Reading a binder interface on an EthD family reductase, one replacement at a time

The target is an EthD family reductase from a Chloroflexota bacterium; the sequence used here may be one domain of it.

Target sequence: MPPWDVACYNCGRWRQRRQAWHCNCSDKLTGGRRMVKEMVLVKRKPGLSREEFIRQYEEVMAPLMLKHCPGIKKYARNYVRTKLMAPPGMEELEFDCITEVWYESKEAFKAFAEFAMSDQGKVIFDTEETFMDTSKTIAVLMEEKVT

The site combines several surfaces. A helix running from Lys106 to Met117 offers greasy residues (Phe109, Ala113, Met117) between charged ones. Beside it lie strand residues Val36, Glu38, Tyr103 and Leu141, then an acidic stretch around Phe125, Asp126 and Glu128. The target's N-terminal segment adds Tyr9, Trp14 and the basic Arg17 and Arg18.

The binder is a 70-residue minibinder with three helices and an acidic tail.

Starting binder sequence: QKLSLKELKKLRKELKKEFKELIKNDKAWSDDSDAGLFYVYYSFKYVYHLEKKLKKENGDDDDDDDDDDD

Folding the sequences together gives this model.
Amino acid sequence: MPPWDVACYNCGRWRQRRQAWHCNCSDKLTGGRRMVKEMVLVKRKPGLSREEFIRQYEEVMAPLMLKHCPGIKKYARNYVRTKLMAPPGMEELEFDCITEVWYESKEAFKAFAEFAMSDQGKVIFDTEETFMDTSKTIAVLMEEKVT
Amino acid sequence: QKLSLKELKKLRKELKKEFKELIKNDKAWSDDSDAGLFYVYYSFKYVYHLEKKLKKENGDDDDDDDDDDD
């Protein structure tokens, strides 16, 4: 199912859902401000070597992100080395890197997103186009459990 | 079916507006409020990249006009 329908709920269910959450949120405050973790599956741009993809991410994109999002508390790019297994029909991995980002709060993400969506922040998206296959990006929010 | 460049630009501007509305109305209630912010951001980004792809495929001139945000 397209996440756009759920997220945007366009046209209003998303707004209604937000209101319902407002009414029923059991606010079990878990320590004041809450860190937010996302993971992003990134496929390298077709034609780019693995070494050039890593170089662009490490030397260009990562410094750019840290410059414009100082509330990042952890930023890890986990480059795939070796595929160990995939089910039949999925032999090609649709990603070359799993990137983890911990933001100190949702407000830190909000400030970054406002920049990235402004004219001055086009550089964020344009830089992604130089080394990522942006049609294949998958992003998820995480609820991390640790032992 | 497929959205044109003009329609994609309009959608991207609507998404930016929606993000601004989320910011104004946001309260720190639960983790779901951050999901909405991420959804709108990633939707805007997806549309931005689609516009770029279509511009290349169409050989579009630069009409990078501005986008104005105000």

Every structure and every binding outcome below comes from a prediction model, not from an experiment. Each step tests one or more replacements on the incumbent, the best design so far, and a variant takes over only if it ranks higher.

The first step is Y48L. Tyr48, on the binder's helix 3, packs against the target's Lys122 and Phe125 and hydrogen-bonds to Asp126. Please excuse the basic question, but what does Y48L do to affinity for the target?

Prediction: it leaves it about the same, and the incumbent stays. Leu48 still covers Phe125 but loses Lys122 and the hydrogen bond, and the binder's His49 drops its hydrogen bond to Glu128. The greasy contact with Phe125 may be enough to hold this spot.

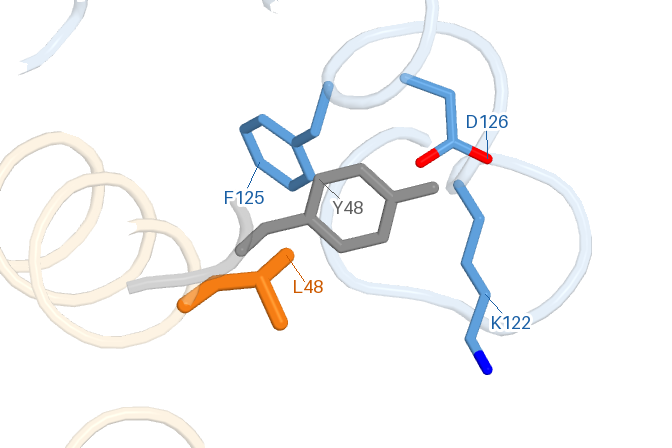
Close-up of Y48L near the target's Lys122, Phe125 and Asp126, with the old side chain gray, the new one orange and target residues blue. In every panel, a dashed line is a polar contact in that particular model; the text goes by what most predictions agree on, which may be fewer bonds.

Next comes S30D/L37R/F38W/F44Y. On the binder, Ser30 in helix 2 just grazes Trp21. In helix 3, Leu37 lies on Phe109 and Lys110, Phe38 fills a pocket of Val36, Glu38, Tyr103, Phe109 and Leu141, and Phe44 packs on Met117 and Phe125. Would this variant outcompete the incumbent for the target?

Prediction: plausibly not; they look evenly matched, and the incumbent stays. Asp30 forms a salt bridge with Lys106 but sits near Glu107, of like charge. Arg37 pairs with Asp27 yet crowds Lys106. Trp38 keeps every pocket contact, and Tyr44 adds a hydrogen bond to the backbone of Met117. The pose shifts, and the binder's Asp26 loses its salt bridge with Lys106. Gains and losses may cancel; the four changes cannot be separated.

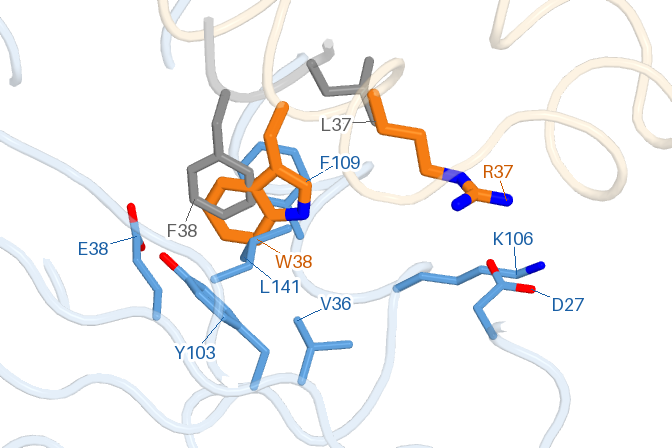
Close-up of F38W and L37R, with the target's Asp27, Val36, Glu38, Tyr103, Lys106, Phe109 and Leu141.

Now G36D. Gly36, near the start of the binder's helix 3, has no steady contact with the target. True or false: G36D makes the binder a weaker binder of the target?

Prediction: false, it becomes a stronger binder, and G36D is carried forward. Asp36 forms a salt bridge with the target's Arg17. The pose shifts, Trp29 reaches Arg15, and Asp26 gives up Lys106. An acidic side chain facing a basic patch is the likely benefit.

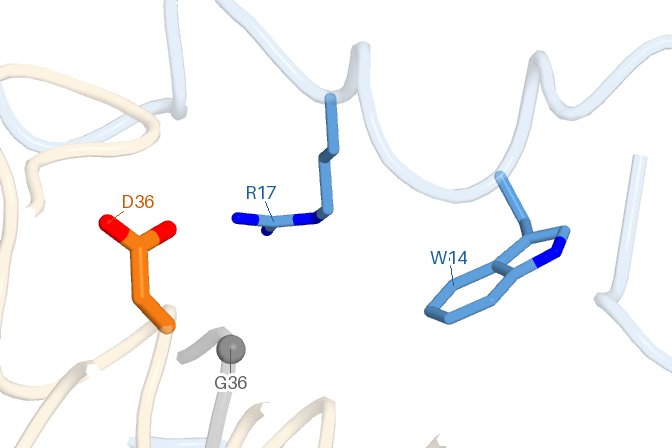
Close-up of G36D, with the target's Trp14 and Arg17.

On this new incumbent, the next step is E14A/E18K/W29L/A35D. Glu14 grazes the target's Tyr9 and Trp14. Glu18 packs on Trp14 and Arg15 and forms a salt bridge with Arg15. Trp29 packs on the same two residues, and Ala35 brushes Arg17 and Leu141. Does the variant sacrifice binding strength?

Prediction: no, strength is roughly preserved, and the incumbent stays. Asp35 packs on Leu141, while Ala14, Lys18 and Leu29 hold nothing steadily. Elsewhere, Leu11 loses Trp14, Phe38 loses Glu38 and Tyr41 loses Phe112. The contacts alone do not explain why so many losses cost so little.

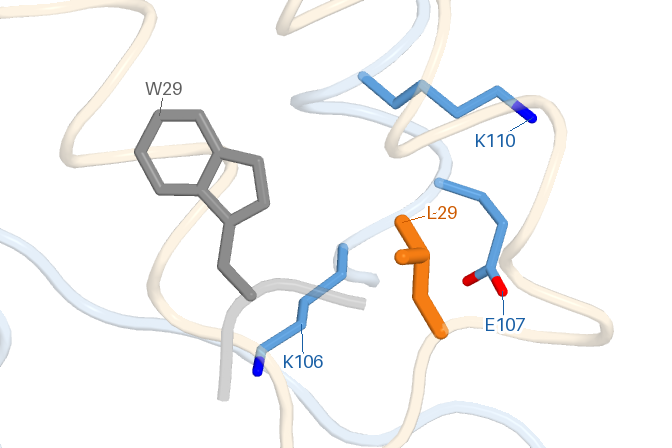
Close-up of W29L, the old binder laid onto the new pose, with the target's Lys106, Glu107 and Lys110.

The next step takes one of those positions alone: E18A, which removes the side chain that packs on Trp14 and Arg15 and pairs with Arg15. Would E18A make the binder better?

Prediction: probably not; it looks about unchanged, and the incumbent stays. Ala18 now touches Trp4. The binder's Glu21 forms a salt bridge with Arg18, Trp29 trades Arg15 for Arg18, and Leu37 reaches Lys106. The new salt bridge may make up for the lost one.

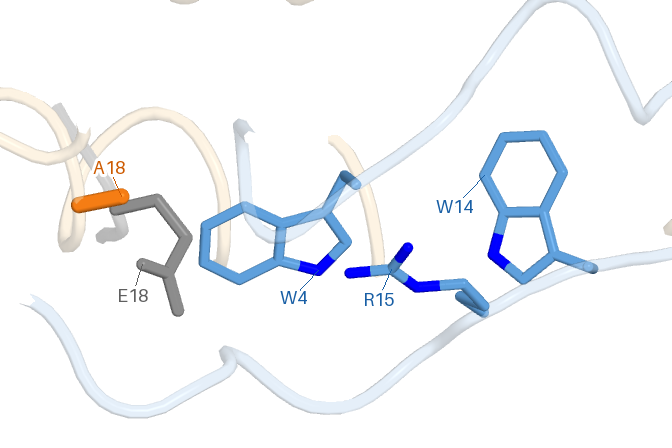
Close-up of E18A, with the target's Trp4, Trp14 and Arg15.

Y41F follows. Tyr41, in the middle of helix 3, packs on Phe109, Phe112, Ala113, Ala116, Met117 and Phe125 of the target. Is Y41F a gain-of-affinity substitution?

Prediction: no, affinity is about unchanged, and the incumbent stays. Phe41 keeps all six contacts. The aromatic ring probably does the work here, with the hydroxyl adding little.

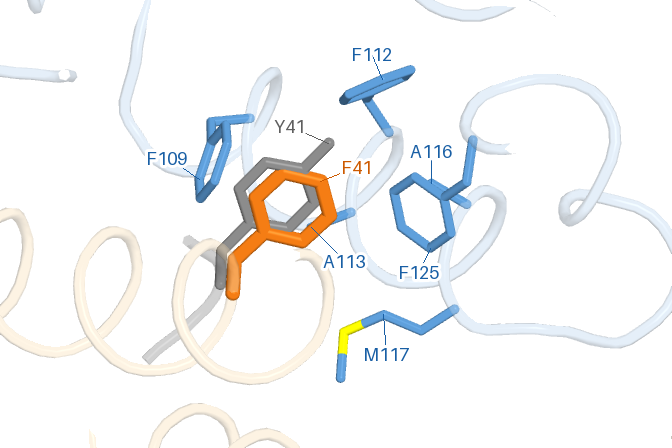
Close-up of Y41F, with the target's Phe109, Phe112, Ala113, Ala116, Met117 and Phe125.

Then K16M. Lys16, on the binder's helix 1, packs on Met117 and hydrogen-bonds to its backbone. Please excuse another basic question, but what does K16M do to affinity for the target?

Prediction: it leaves it about where it was, and the incumbent stays. Met16 still packs on Met117, without the hydrogen bond. The pose shifts: Asp31 gains a salt bridge with Arg34, Leu11 and Trp29 let go of Trp14, and Trp29 also leaves Arg15. A greasy side chain against Met117 may offset the lost polar contact.

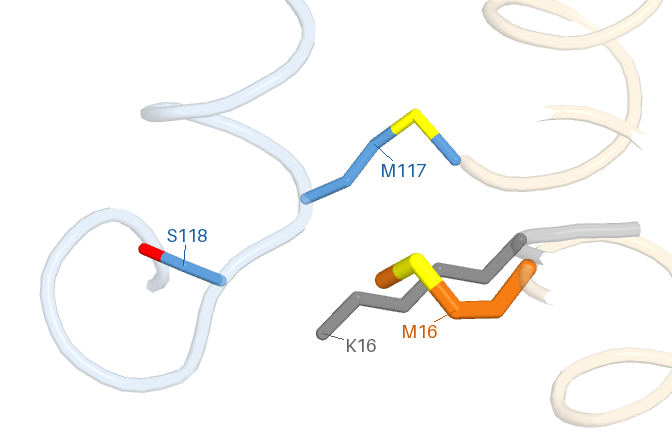
Close-up of K16M, with the target's Met117 and Ser118.

The next step is L37F/Y48D/D65S/D67N. Leu37 packs on Lys110. Tyr48 packs on Lys122 and Phe125 and hydrogen-bonds to Asp126. In the tail, Asp65 grazes Lys122 and Asp67 touches nothing steadily. Would this variant outcompete the incumbent?

Prediction: plausibly not; the two look evenly matched, and the incumbent stays. Phe37 covers Phe109 as well as Lys110. Asp48 keeps Phe125 but lies near Asp126, of like charge. Ser65 and Asn67 make no steady contact. The pose shifts: Asp26 pairs with Lys106 and Lys110, though close to Glu107, while Ile23 loses Lys110 and Trp29 loses Trp14 and Arg15. Asp26's new pairings may balance the repulsion at position 48.

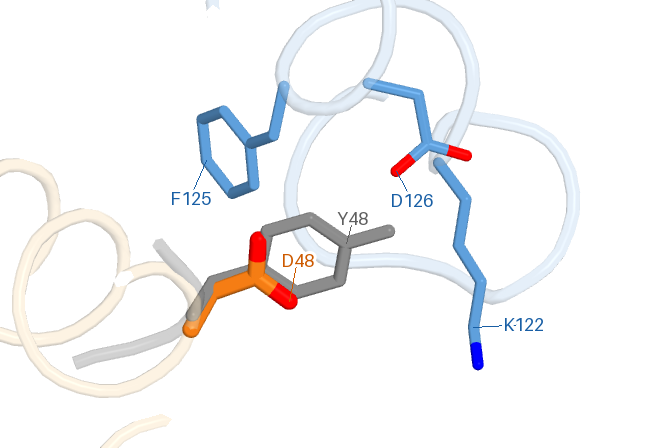
Close-up of Y48D, with the target's Lys122, Phe125 and Asp126.

S30Y comes next. Ser30, on helix 2, brushes the target's Arg17, Arg18 and Ala20. True or false: S30Y makes the binder a weaker binder?

Prediction: true, it becomes weaker, and the incumbent stays. Tyr30 only grazes Trp21 and Leu29. Glu18 gains a salt bridge with Arg18 and Asp34 gains Val36, but Trp29 loses Trp14 and Arg15. Those Trp29 losses also appear in variants that hold level, so the likelier problem is a bulky side chain with little to pack against.

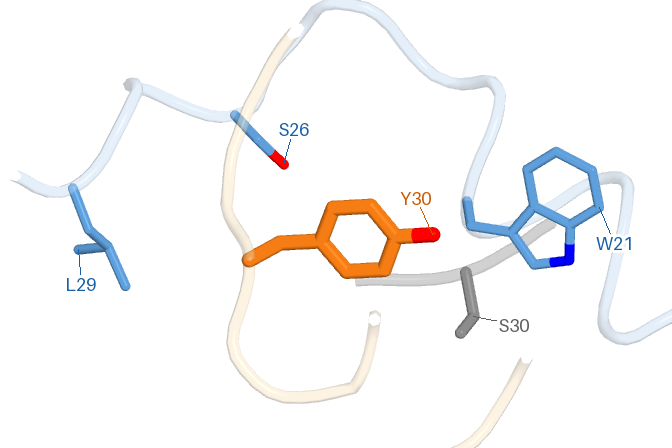
Close-up of S30Y, the old binder laid onto the new pose, with the target's Trp21, Ser26 and Leu29.

F38V shrinks the side chain in the pocket formed by Val36, Glu38, Tyr103, Phe109 and Leu141. Does F38V sacrifice binding strength?

Prediction: no, strength is roughly preserved, and the incumbent stays. Val38 keeps only Phe109 and Leu141, and Tyr41 loses Phe112. In exchange, Phe19 reaches Phe109, Asp26 pairs with Lys106 and Asp36 pairs with Arg18. These new contacts may compensate for the smaller side chain.

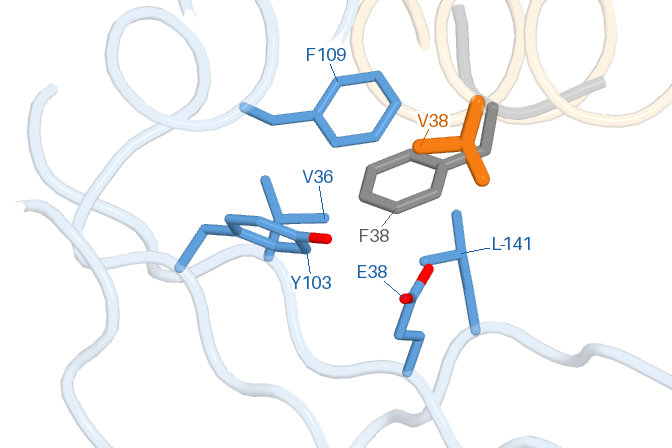
Close-up of F38V, with the target's Val36, Glu38, Tyr103, Phe109 and Leu141.

L8M is a subtle swap. Leu8, on helix 1, merely grazes the target's Trp4. Would L8M make the binder better?

Prediction: probably not; it looks worse, and the incumbent stays. Met8 has no steady contact. Leu37 gains Lys106, but Leu11 loses Trp14 and Lys16 loses its hydrogen bond to the backbone of Met117. K16M shows those same two losses and stays level, so the contacts do not really explain this drop.

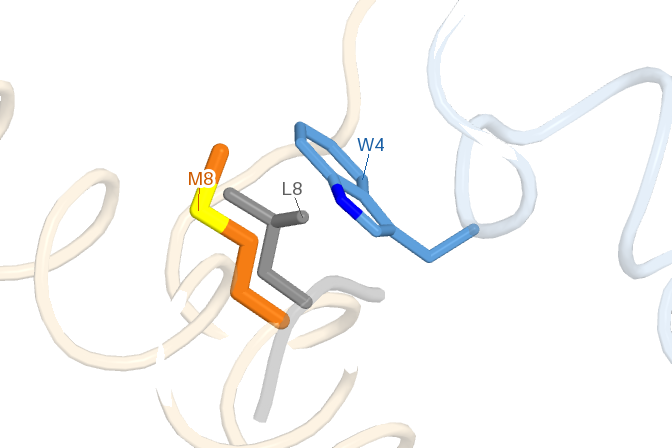
Close-up of L8M, with the target's Trp4.

The next step is L11E/E14V/S30A/S33I. Leu11 nestles among the target's Pro3, Trp4, Tyr9 and Trp14. Glu14 brushes Tyr9 and Trp14, Ser30 grazes Arg17, Arg18 and Ala20, and Ser33 hydrogen-bonds to Lys106. Is this a gain-of-affinity combination?

Prediction: no, it reduces affinity by a large margin, and the incumbent stays. Glu11, Val14 and Ala30 make no steady contact, and Ile33 packs on Lys106 without the hydrogen bond. The pose shifts, Trp29 loses Trp14 and Arg15, and Lys45 no longer packs on Glu128. A charged Glu11 probably suits that greasy, aromatic patch poorly, but the four changes share the blame.

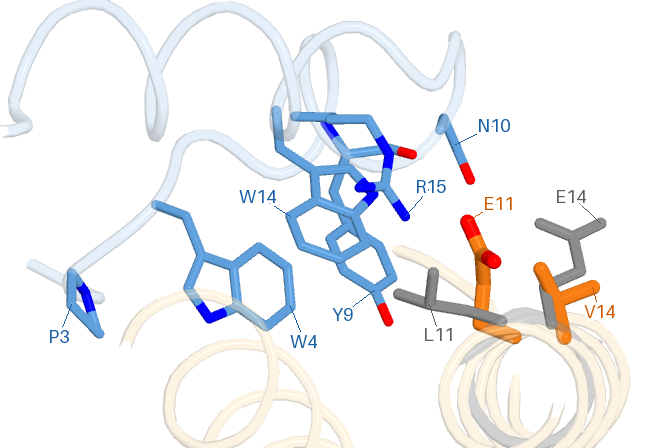
Close-up of L11E and E14V, with the target's Pro3, Trp4, Tyr9, Asn10, Trp14 and Arg15.

K45H is next. Lys45, on helix 3, packs on Phe125 and Glu128 and forms a salt bridge with Glu128. Once more, a basic question: what does K45H do to affinity for the target?

Prediction: it reduces it, and the incumbent stays. His45 still packs on Phe125 and hydrogen-bonds to Glu128, in a shifted pose. Histidine is mostly uncharged near neutral pH, so the likely cost is the full positive charge facing Glu128.

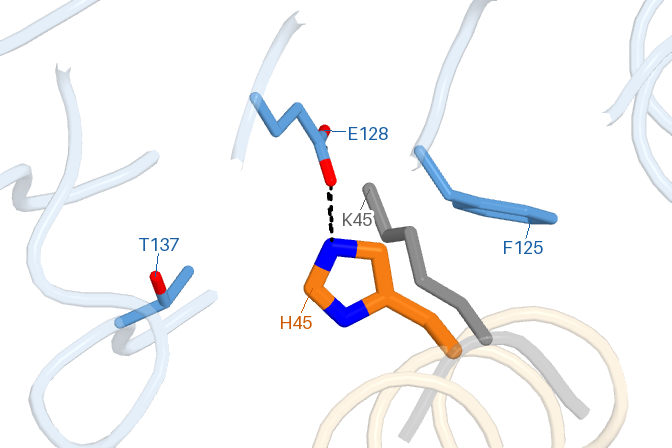
Close-up of K45H, with the target's Phe125, Glu128 and Thr137.

D65E lengthens an acidic side chain in the tail, where Asp65 grazes Lys122. Would the D65E variant outcompete the incumbent?

Prediction: plausibly not; they look evenly matched, and the incumbent stays. Glu65 has no steady contact. Asp32 packs on Trp21 and Tyr39 hydrogen-bonds to the backbone of Met1, while Trp29 loses Trp14 and Arg15. The charge is unchanged and the original contact was faint, so little was probably at stake.

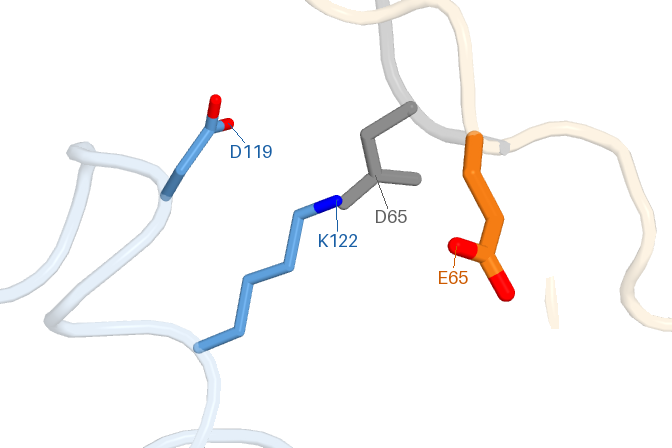
Close-up of D65E, with the target's Asp119 and Lys122.

Now L3M/K16A/F19Y/D32E. Leu3 packs on Trp4, Val6 and Tyr9. Lys16 packs on Met117 and hydrogen-bonds to its backbone. Phe19 packs on Ala113, Glu114 and Met117, and Asp32 grazes Ala20 and His22. True or false: the combination makes the binder weaker?

Prediction: true, it becomes weaker, and the incumbent stays. Met3 keeps only Val6, Ala16 just brushes Met117, and Glu32 touches nothing steadily. Tyr19 keeps its packing and adds a hydrogen bond to the backbone of Lys110. The pose shifts, Leu11 loses Trp14, and Trp29 loses Trp14 and Arg15. Lost packing at positions 3 and 16 may outweigh the gain at 19, though the changes cannot be separated.

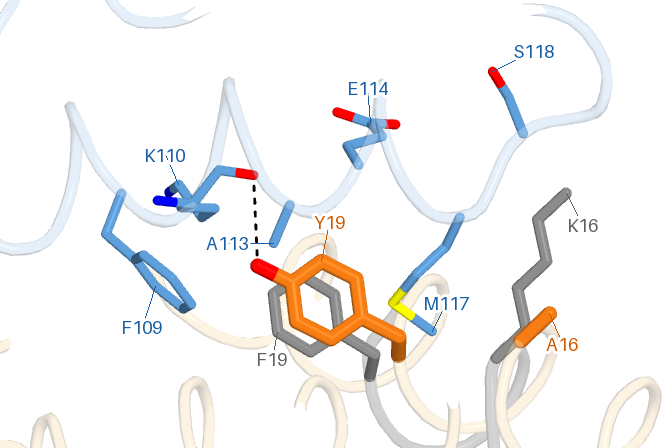
Close-up of F19Y and K16A, with the target's Phe109, Lys110, Ala113, Glu114, Met117 and Ser118.

D36N returns to a carried-forward residue, Asp36, which pairs with the target's Arg17. Does D36N sacrifice binding strength?

Prediction: yes, strength is sacrificed, and the incumbent stays. Asn36 makes no steady contact. The pose shifts, Leu15 and Glu18 lose Trp14, and Glu18 loses its salt bridge with Arg15. Asparagine is similar in size but uncharged, so the negative charge itself probably matters.

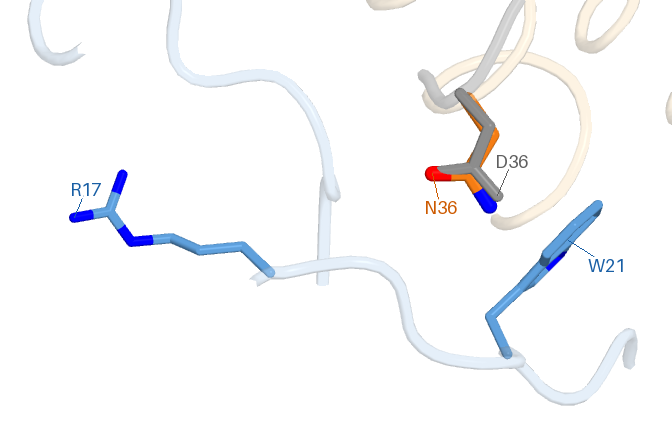
Close-up of D36N, with the target's Arg17 and Trp21.

The next step is E18A/W29L/D32A/F44Y. Glu18 and Trp29 both pack on Trp14 and Arg15, with Glu18 also pairing with Arg15. Asp32 grazes Ala20 and His22, and Phe44 packs on Met117 and Phe125. Would this variant make the binder better?

Prediction: probably, yes, and all four replacements are carried forward. Leu29 packs on Glu107 and Lys110, and the binder's backbone at both Leu29 and Ala32 hydrogen-bonds to Lys106. Tyr44 keeps its packing and adds a hydrogen bond to the backbone of Met117, while Ala18 only grazes Trp14. The pose shifts: Asp34 gains Val36 and Leu37 gains Lys106, while Leu11 and Leu15 lose Trp14 and Ser33 loses its hydrogen bond to Lys106. The new hydrogen bonds may drive the gain. E18A alone stays level, but the other three are not isolated.

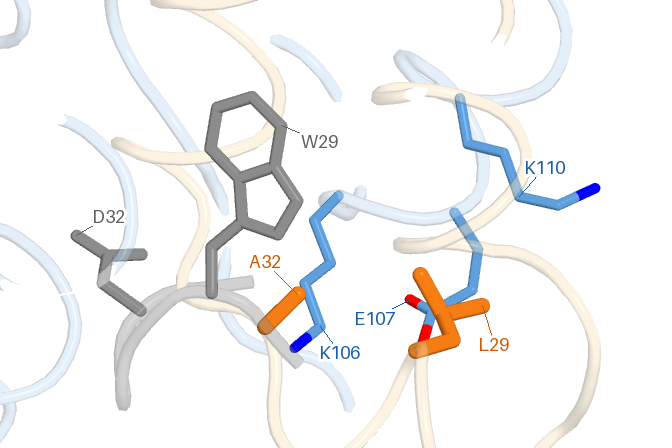
Close-up of W29L and D32A, the old binder laid onto the new pose, with the target's Lys106, Glu107 and Lys110.

On this incumbent, the step is L11F/F19H/S30D/Y39L. Leu11 packs on Val6 and Tyr9, Phe19 on Ala113 and Met117, and Tyr39 on Trp14. Ser30 hydrogen-bonds to Lys106 through its backbone. Is this a gain-of-affinity combination?

Prediction: no, it reduces affinity by a large margin, and the incumbent stays. Phe11 keeps only Tyr9, and Leu39 has no steady contact. His19 packs on Ala113, Glu114 and Met117. Asp30 packs on Asp27 and Lys28, and the backbone hydrogen bonds from positions 29 and 30 to Lys106 are gone. Leu37 gains Lys110, and Tyr41 swaps Ala116 for Met117. Losing the hold on Lys106 may matter most, but no single change can be blamed.

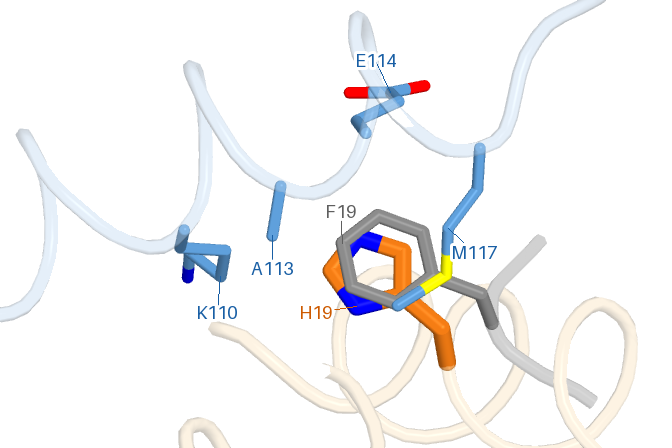
Close-up of F19H, with the target's Lys110, Ala113, Glu114 and Met117.

The overall best is therefore the start plus G36D and E18A/W29L/D32A/F44Y, and it is predicted to bind far better than the start.

Final binder sequence: QKLSLKELKKLRKELKKAFKELIKNDKALSDASDADLFYVYYSYKYVYHLEKKLKKENGDDDDDDDDDDD

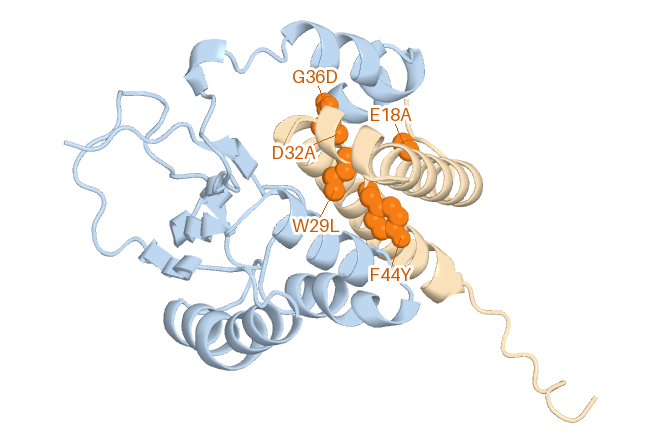
The whole final complex, target pale blue and binder pale orange, with side chains that differ from the start as orange spheres.

What does this target want from a binder? The predictions favor a greasy, aromatic-rich helix 3 against the Phe109 to Phe125 surface. Position 41 needs an aromatic ring but not its hydroxyl. Position 44 works with Phe or Tyr, and Tyr appears in the better design. Position 38 sits in a greasy pocket and tolerates Val, and also Trp within a combination.

Charge matters at two places. Position 36 favors Asp beside the basic Arg17 and Arg18; both Gly and Asn rank lower. Position 45 favors Lys facing Glu128, and His is weaker.

Helix 1 seems to want greasy side chains at positions 3 and 11, though that rests on combinations. Position 16 accepts Lys or Met. Around Lys106, the best design relies on backbone hydrogen bonds from positions 29, 30 and 32, with small or modest side chains there. A bulky Tyr at position 30 is best avoided.

Positions 18, 48 and 65 look forgiving. Tyr42, His49 and Lys52 also make contacts in the final model, but they are never varied, so their importance remains open.